# Swapping side chains on a minibinder for a bacterial nucleotidyltransferase domain

The target is a bacterial protein containing a polymerase beta nucleotidyltransferase domain.

Target sequence: MVNQVNSKHFELAKKITGKFKNLQMVEAIGLGGSLSTDSTDRFSDIDLYIYTNETIPIETRHKIIKNLGYSRKEINLQFWDTGDQWFDAETGIEVDVIYWDKPWIENMIERVVVNHLASVGYSTSFWHTVLNTKILFDRDNWLGFLKEKCEMPFPENLKKAIIAKNHPILRNVIPAYYFQIKKAIDRNDLISINHRVAALLASYFDVLFAINHLTNPGEKKVLKLALENCSKIPNGFKNQVVRILQSTGFADETLLTKLDFLIDGLDNLLRNEGIDPDNTLSLNN

The starting 65-residue minibinder: MSEEEKELERLVEAYIDVELDIFQVERLVLERKSPEMKEKLKQFMKDNGVDFNGLLIELYFIFKQ

Modelled complex:
């Protein structure tokens, strides 16, 4: 496959790589997002994944980013996740850097590829990212080997685990998003409606990609990518998703009817695949 | 269950019942839970590949057991 990469963006990615690769704790650097695929446009940012065998100190990251030159920056020290964002001074291009511990990403890949464990939404997104990464730096060919491991066929037991984890929480269990959305409608709570619809769709797409034996690309352009790559799709699901998204601005019970159409379509697809949608909890046992 | 775990269970239930939004639950966890509990939750999220919503869904099923 040939990536259509804006040379300006790619040259900046190489420049950034050149600074970070000199740090001994940096094992590899990969390019993700639209620049790693054939979807680059004029509004694309740079998404870099820096794989480390120990944490890069904040002051070291700050020094590198300062020496590269920025017009705006944000060093994100969040308790749950870490990453850096800035706008390159010369080009105005937005740069996002994500730091992943080498043993952590190895474990996340093993978790899905070998152990067939699902997540609540986005079960295969780390696998997808590594599989599709463009390697910019690889100290000991470690990322190359990890990428080869990601080229395994989609396991049937993983498909079953993803469906068992993500299908019931649509409408079939007490904490299901459908019932949370109903409560949010009853409370006239628009932000809670929107948040739960996003979560419902994350689990819906996780099931859909699993049925198709495809890794989940994450939230970015997910509807477009599902339409392009999934051969097994519910009838009319594009319009059903669009109608749901258009309705999230209203505390209106007709949203539940639209969710019923969407979930019923997925249930029919499951039946066509020989899976009883009334009993998906039992797929993984 | 410890007192801290019982309080976490109540926060999860309040989230599922839409009595608290996700930002309120996150704030209460970060501000009121022990450093040990917060590190356990952070590690759980990393180990299971979930965001904070996914954590709360997983915790519901753990506590329901």
């Amino acid at each position: 496959m040939v990536n259509q990469v804006n040379s300006k963006h790619f040259e900046l990615a190489k420049k950034i790589t050149g600074k970070f690769k000199n740090l001994q704790m940096v094992e590899a650097i990969g390019l993700g997002g639209s620049l790693s695929t054939d979807s680059t446009d004029r509004f694309s940012d740079i998404d870099l994944y820096i794989y480390t065998n120990e944490t890069i100190p904040i002051e070291t990251r700050h020094k590198i980013i300062k020496n590269l030159g920025y017009s705006r920056k944000e060093i994100n020290l969040q308790f749950w996740d870490t990453g850096d964002q800035w706008f390159d001074a010369e080009t105005g291009i937005e740069v996002d850097v994500i730091y992943w511990d080498k043993p952590w990403i190895e474990n996340m890949i093993e978790r899905v590829v070998v152990n067939h464990l699902a997540s609540v939404g986005y079960s295969t997104s780390f696998w997808h990212t590594v599989l599709n990464t463009k390697i910019l730096f690889d100290r000991d060919n470690w990322l190359g080997f990890l990428k080869e491991k990601c080229e395994m066929p989609f396991p049937e037991n993983l498909k079953k685990a993803i469906i068992a984890k993500n299908h019931p929480i649509l409408r079939n269990v007490i904490p299901a998003y459908y019932f949370q959305i109903k409560k949010a409608i009853d409370r006239n709570d628009l932000i809670s409606i929107n948040h739960r619809v996003a979560a419902l769709l994350a689990s819906y797409f996780d099931v859909l990609f699993a049925i198709n034996h495809l890794t989940n690309p994450g939230e970015k352009k997910v509807l477009k990518l599902a339409l392009e790559n999934c051969s097994k799709i519910p009838n009319g699901f594009k319009n059903q998703v669009v109608r749901i998204l258009q309705s999230t601005g209203f505390a209106d019970e007709t949203l539940l009817t639209k969710l019923d159409f969407l979930i019923d379509g997925l249930d029919n697809l499951l039946r066509n695949e020989g899976i009883d949608p009334d009993n998906t909890l039992s797929l993984n046992n | 269950m410890s007192e801290e775990e019982k309080e976490l269970e109540r926060l999860v239930e309040a989230y599922i019942d839409v009595e608290l939004d996700i930002f309120q639950v996150e704030r209460l966890v970060l501000e009121r839970k022990s450093p040990e509990m917060k590190e356990k939750l952070k590690q759980f999220m990393k180990d299971n590949g979930v965001d904070f919503n996914g954590l709360l869904i997983e915790l519901y099923f753990i506590f329901k057991q």

The target's site includes an aromatic loop (F79, W80), a hydrophobic patch (V120, I169, P175, Y177) and several basic residues (K165, K183, R187, R196). Every structure and outcome here is a prediction, with no binding measurement behind it.

Each mutant is built on the running best and compared with it. Residues belong to the binder unless marked as the target's.

## K46Y/G54L/I57M

What does K46Y/G54L/I57M do in helices 3 and 4?

Result: The mutant ranks lower. L54 and M57 add packing, but Y46 loses lysine's salt bridge to target D101, and helix 2 loses contacts with the aromatic loop. The losses seem to outweigh the gains.

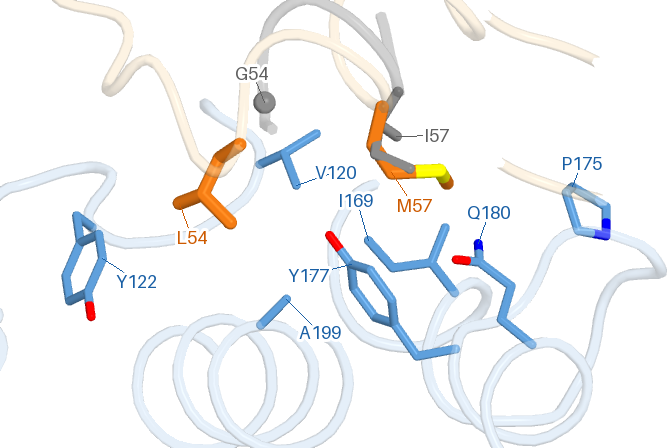
I57M and G54L (old side chains gray, new orange) near target V120, Y122, I169 and A199 (blue). In every panel, a dashed line is a polar contact in that particular model; the description keeps to bonds found in a majority of the models.

## V29I/G54V/Y60W

How do the larger side chains of V29I/G54V/Y60W fare?

Result: They come out far behind in the prediction. V54 meets target V120 and W60 reaches target I174, but I29 leaves target W80, while K38 and K42 lose contacts with target F79. Added bulk may shift the binder.

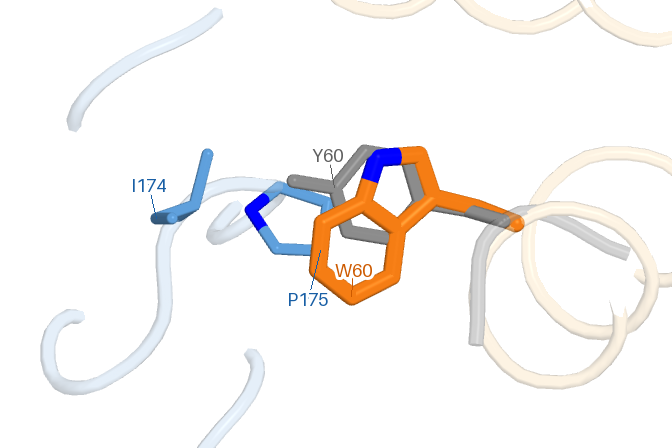
Y60W beside target I174 and P175.

## V29I/K33L/N48Q/I57M

What happens with V29I/K33L/N48Q/I57M?

Result: The calculation favors this mutant, which becomes the running best. M57, in helix 4, keeps isoleucine's contacts with target V120 and Y177 and adds target I169 and P175. Q48 preserves a backbone hydrogen bond to target S119, while I29 and L33 make no lasting contact. Flexible methionine plausibly fills the hydrophobic patch better, though its effect is not isolated.

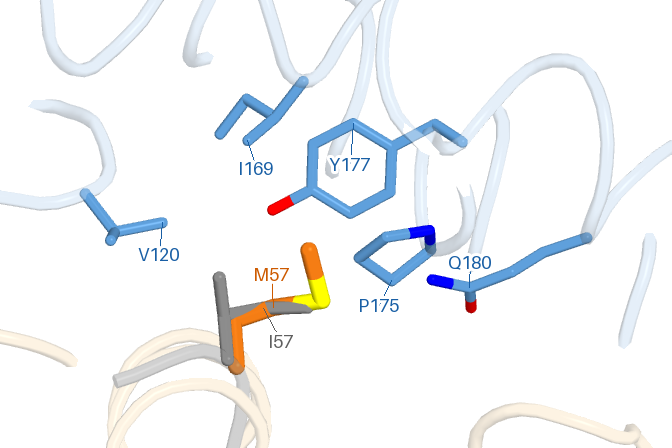
I57M among target V120, I169, P175 and Y177.

## E19S/D21E/E58K

Does E19S/D21E/E58K, with its charge reversal, change the ranking?

Result: It ranks far lower, with no reliable placement on the target. Loop residues E19 and D21 only graze the target in the running best, whereas E58 forms a salt bridge with target K165. Lysine there could turn attraction into repulsion.

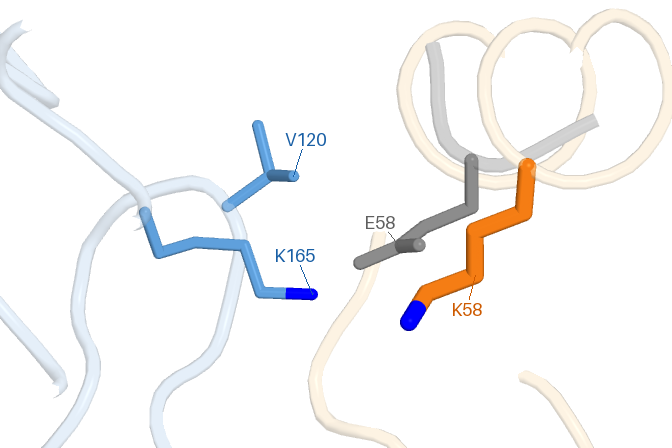
E58K laid onto the earlier design's pose, near target V120 and K165.

## I22L/L30M/M45I

What comes of trading hydrophobic residues in I22L/L30M/M45I?

Result: The predicted effect is negative. I45 still rests against target W80, but M30 loses that contact and L22 only skims target H195. Side-chain shape appears to matter along helix 2.

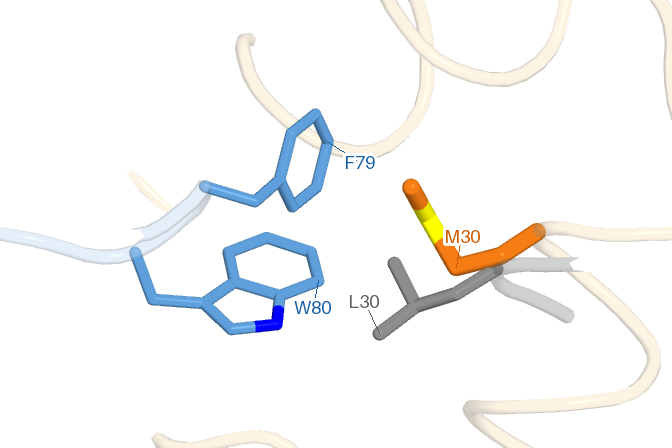
L30M beside target F79 and W80.

## E4D/I22A/V50G

How does shortening side chains through E4D/I22A/V50G play out?

Result: The mutant is strongly disfavored by the calculation. A22 no longer reaches target H195, and loop residue G50 gives up valine's packing against target V120. Position 4 has no stable contact either way, so lost packing is the likelier cause.

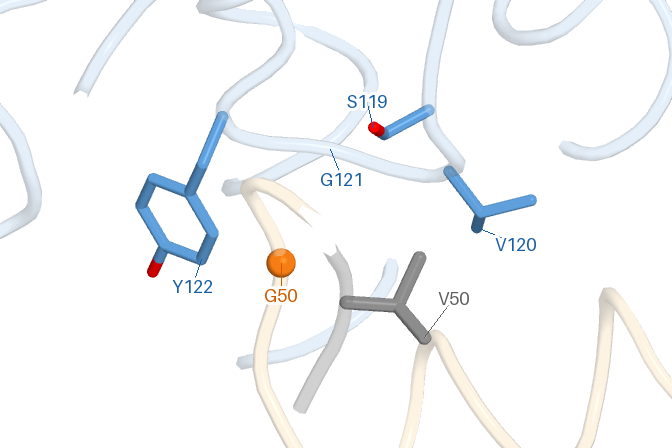
V50G near target S119, V120, G121 and Y122.

## F23Y/K46Q/E58S

Where does F23Y/K46Q/E58S land?

Result: Far behind in the prediction, without a dependable pose. In the running best, F23 lies against target H195, K46 against target W104, and E58 pairs with target K165. Serine cannot form that salt bridge, which may contribute.

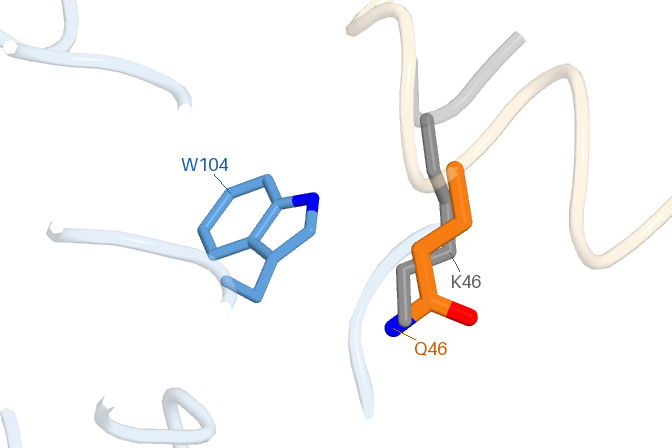
K46Q beside target W104.

## D17A/D21S/K38Y/Y60V

What is the effect of D17A/D21S/K38Y/Y60V?

Result: The predicted effect is strongly negative, and the binder's position is uncertain. Alanine cannot keep D17's salt bridge to target K183. The swaps may also disturb K38's packing against target F79 and Y60's against target P175.

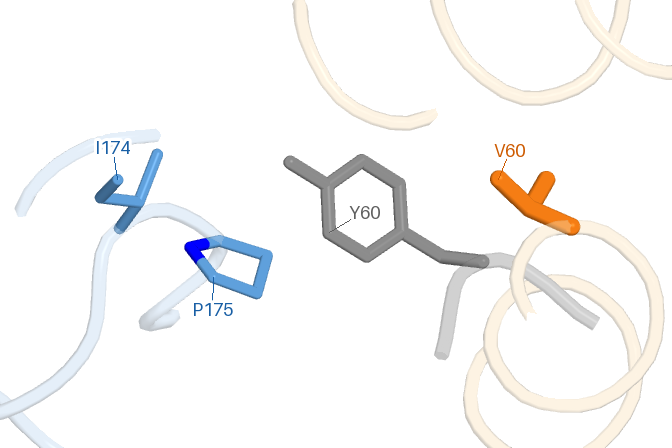
Y60V laid onto the earlier design's pose, near target I174 and P175.

## I22H/K46M/G54K

How does the calculation treat I22H/K46M/G54K?

Result: It strongly disfavors the mutant and finds no convincing pose. The swaps replace I22 at target H195, K46 at target W104, and tiny G54 near target V120. A long, charged lysine may fit poorly beside that hydrophobic residue.

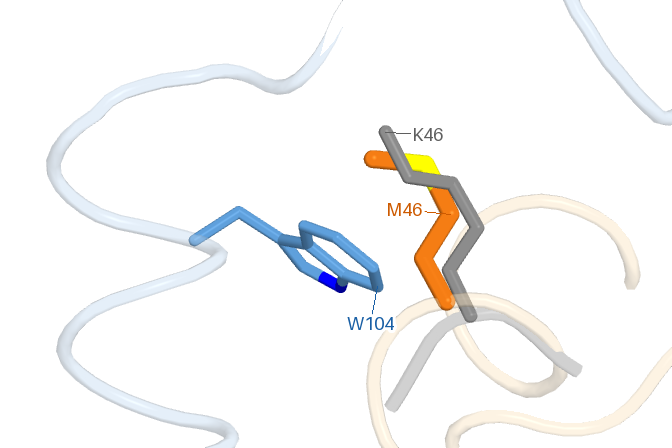
K46M next to target W104.

## Q24E/P35D/M37F

Does Q24E/P35D/M37F, in helices 2 and 3, make a difference?

Result: It comes out ahead in the prediction and becomes the running best. None of these positions holds a target contact before or after, so direct interactions do not explain the gain. Elsewhere, F23, I29 and E39 gain packing against target I191, W80 and F79 respectively, perhaps because the helices settle differently.

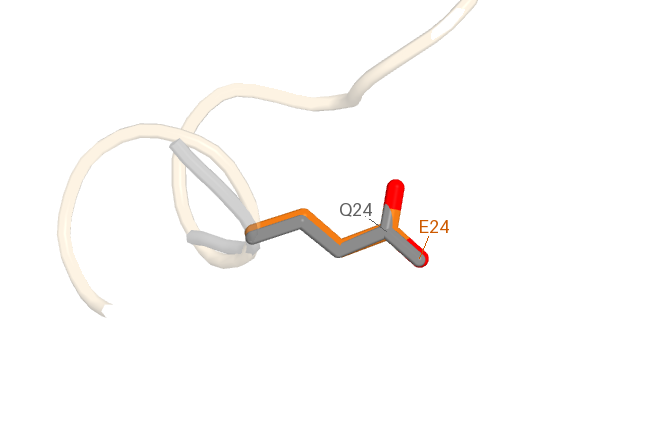
Q24E, with no target residue near enough to draw.

## Y15Q/E26K/N53T/F61I

What follows from the four interface swaps Y15Q/E26K/N53T/F61I?

Result: The mutant is far inferior by the score. Hydrogen bonds disappear between Y15 and target H195, E26 and target W80, and N53 and target Y177. I61 also loses most of phenylalanine's contact with target I169 and P175. Any of these could contribute.

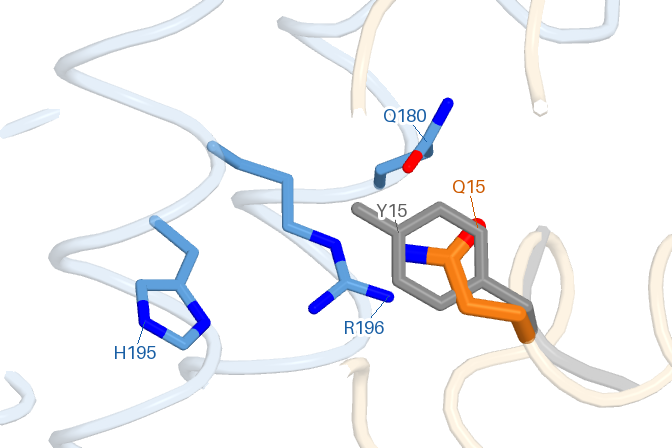
Y15Q near target Q180, H195 and R196.

## Y15F/L30Y/F52K/E58V

How does Y15F/L30Y/F52K/E58V compare?

Result: It ranks much lower. F15 still lies against target R196 but lacks the hydroxyl to hydrogen-bond with target H195. Y30 loses the aromatic loop and V58 the salt bridge to target K165, while K52 stays against target W80. Both polar and packing losses probably count.

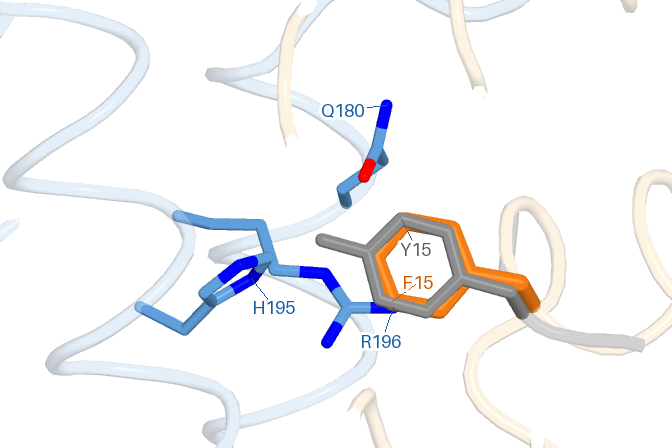
Y15F alongside target Q180, H195 and R196.

## D17E/K46M/E58Q

What about D17E/K46M/E58Q?

Result: This mutant is disfavored by the calculation. E17 keeps the salt bridge to target K183, and M46 the contacts with target W104. Neutral Q58 still touches target V120 but loses the charge pairing with target K165. That is a plausible cause, although I16 and V18 also shed some packing.

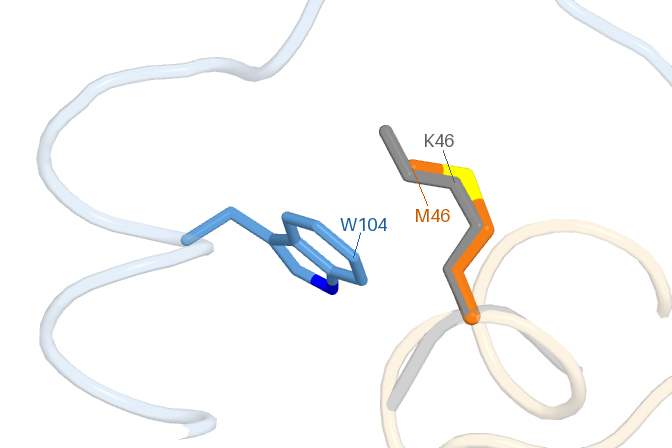
K46M with target W104.

## I16D/E39T/L55I

Which way does I16D/E39T/L55I move the prediction?

Result: The mutant comes out far behind. D16 gains a hydrogen bond to target Q180, but T39 and I55 let go of target F79 and W80, and N53 loses its hydrogen bond to target Y177. The new bond apparently cannot compensate.

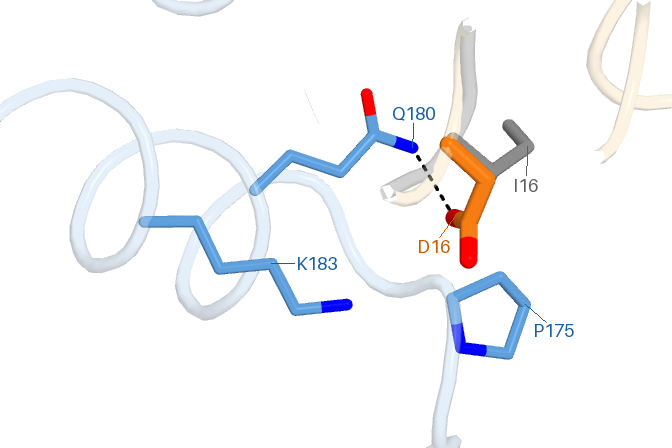
I16D near target P175, Q180 and K183.

## V29I/K33L/N48Q/I57M with Q24E/P35D/M37F

The overall best carries both sets of swaps and ranks far higher than the start, with a confidently predicted interface.

Final sequence: MSEEEKELERLVEAYIDVELDIFEVERLILERLSDEFKEKLKQFMKDQGVDFNGLLMELYFIFKQ

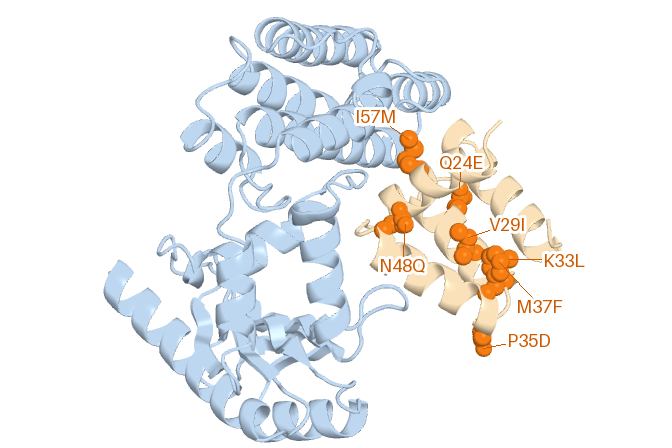
The final complex, with the target pale blue, the binder pale orange and side chains that differ from the start as orange spheres.

## What this target wants

Because the swaps come in groups, preferences at single positions are inferences.

The predictions favor close packing around target F79 and W80, supplied by L30, M45, F52, L55 and their neighbors. On the target's hydrophobic patch, they favor flexible M57 alongside aromatic Y60 and F61. Branched I22 and V50 cover target H195 and V120, while V18 nestles against target A184 and R187.

The favored polar contacts are an acid at position 17 for target K183, glutamate at 58 for target K165, and hydrogen bonds from Y15, E26 and N53 to target H195, W80 and Y177 respectively.

The calculations argue against removing E58's charge, replacing I22 or enlarging G54, since every mutant that does so ranks lower. The same holds for replacing K46, though its contacts with target W104 can survive. They also disfavor new contacts bought at the cost of several on the aromatic loop.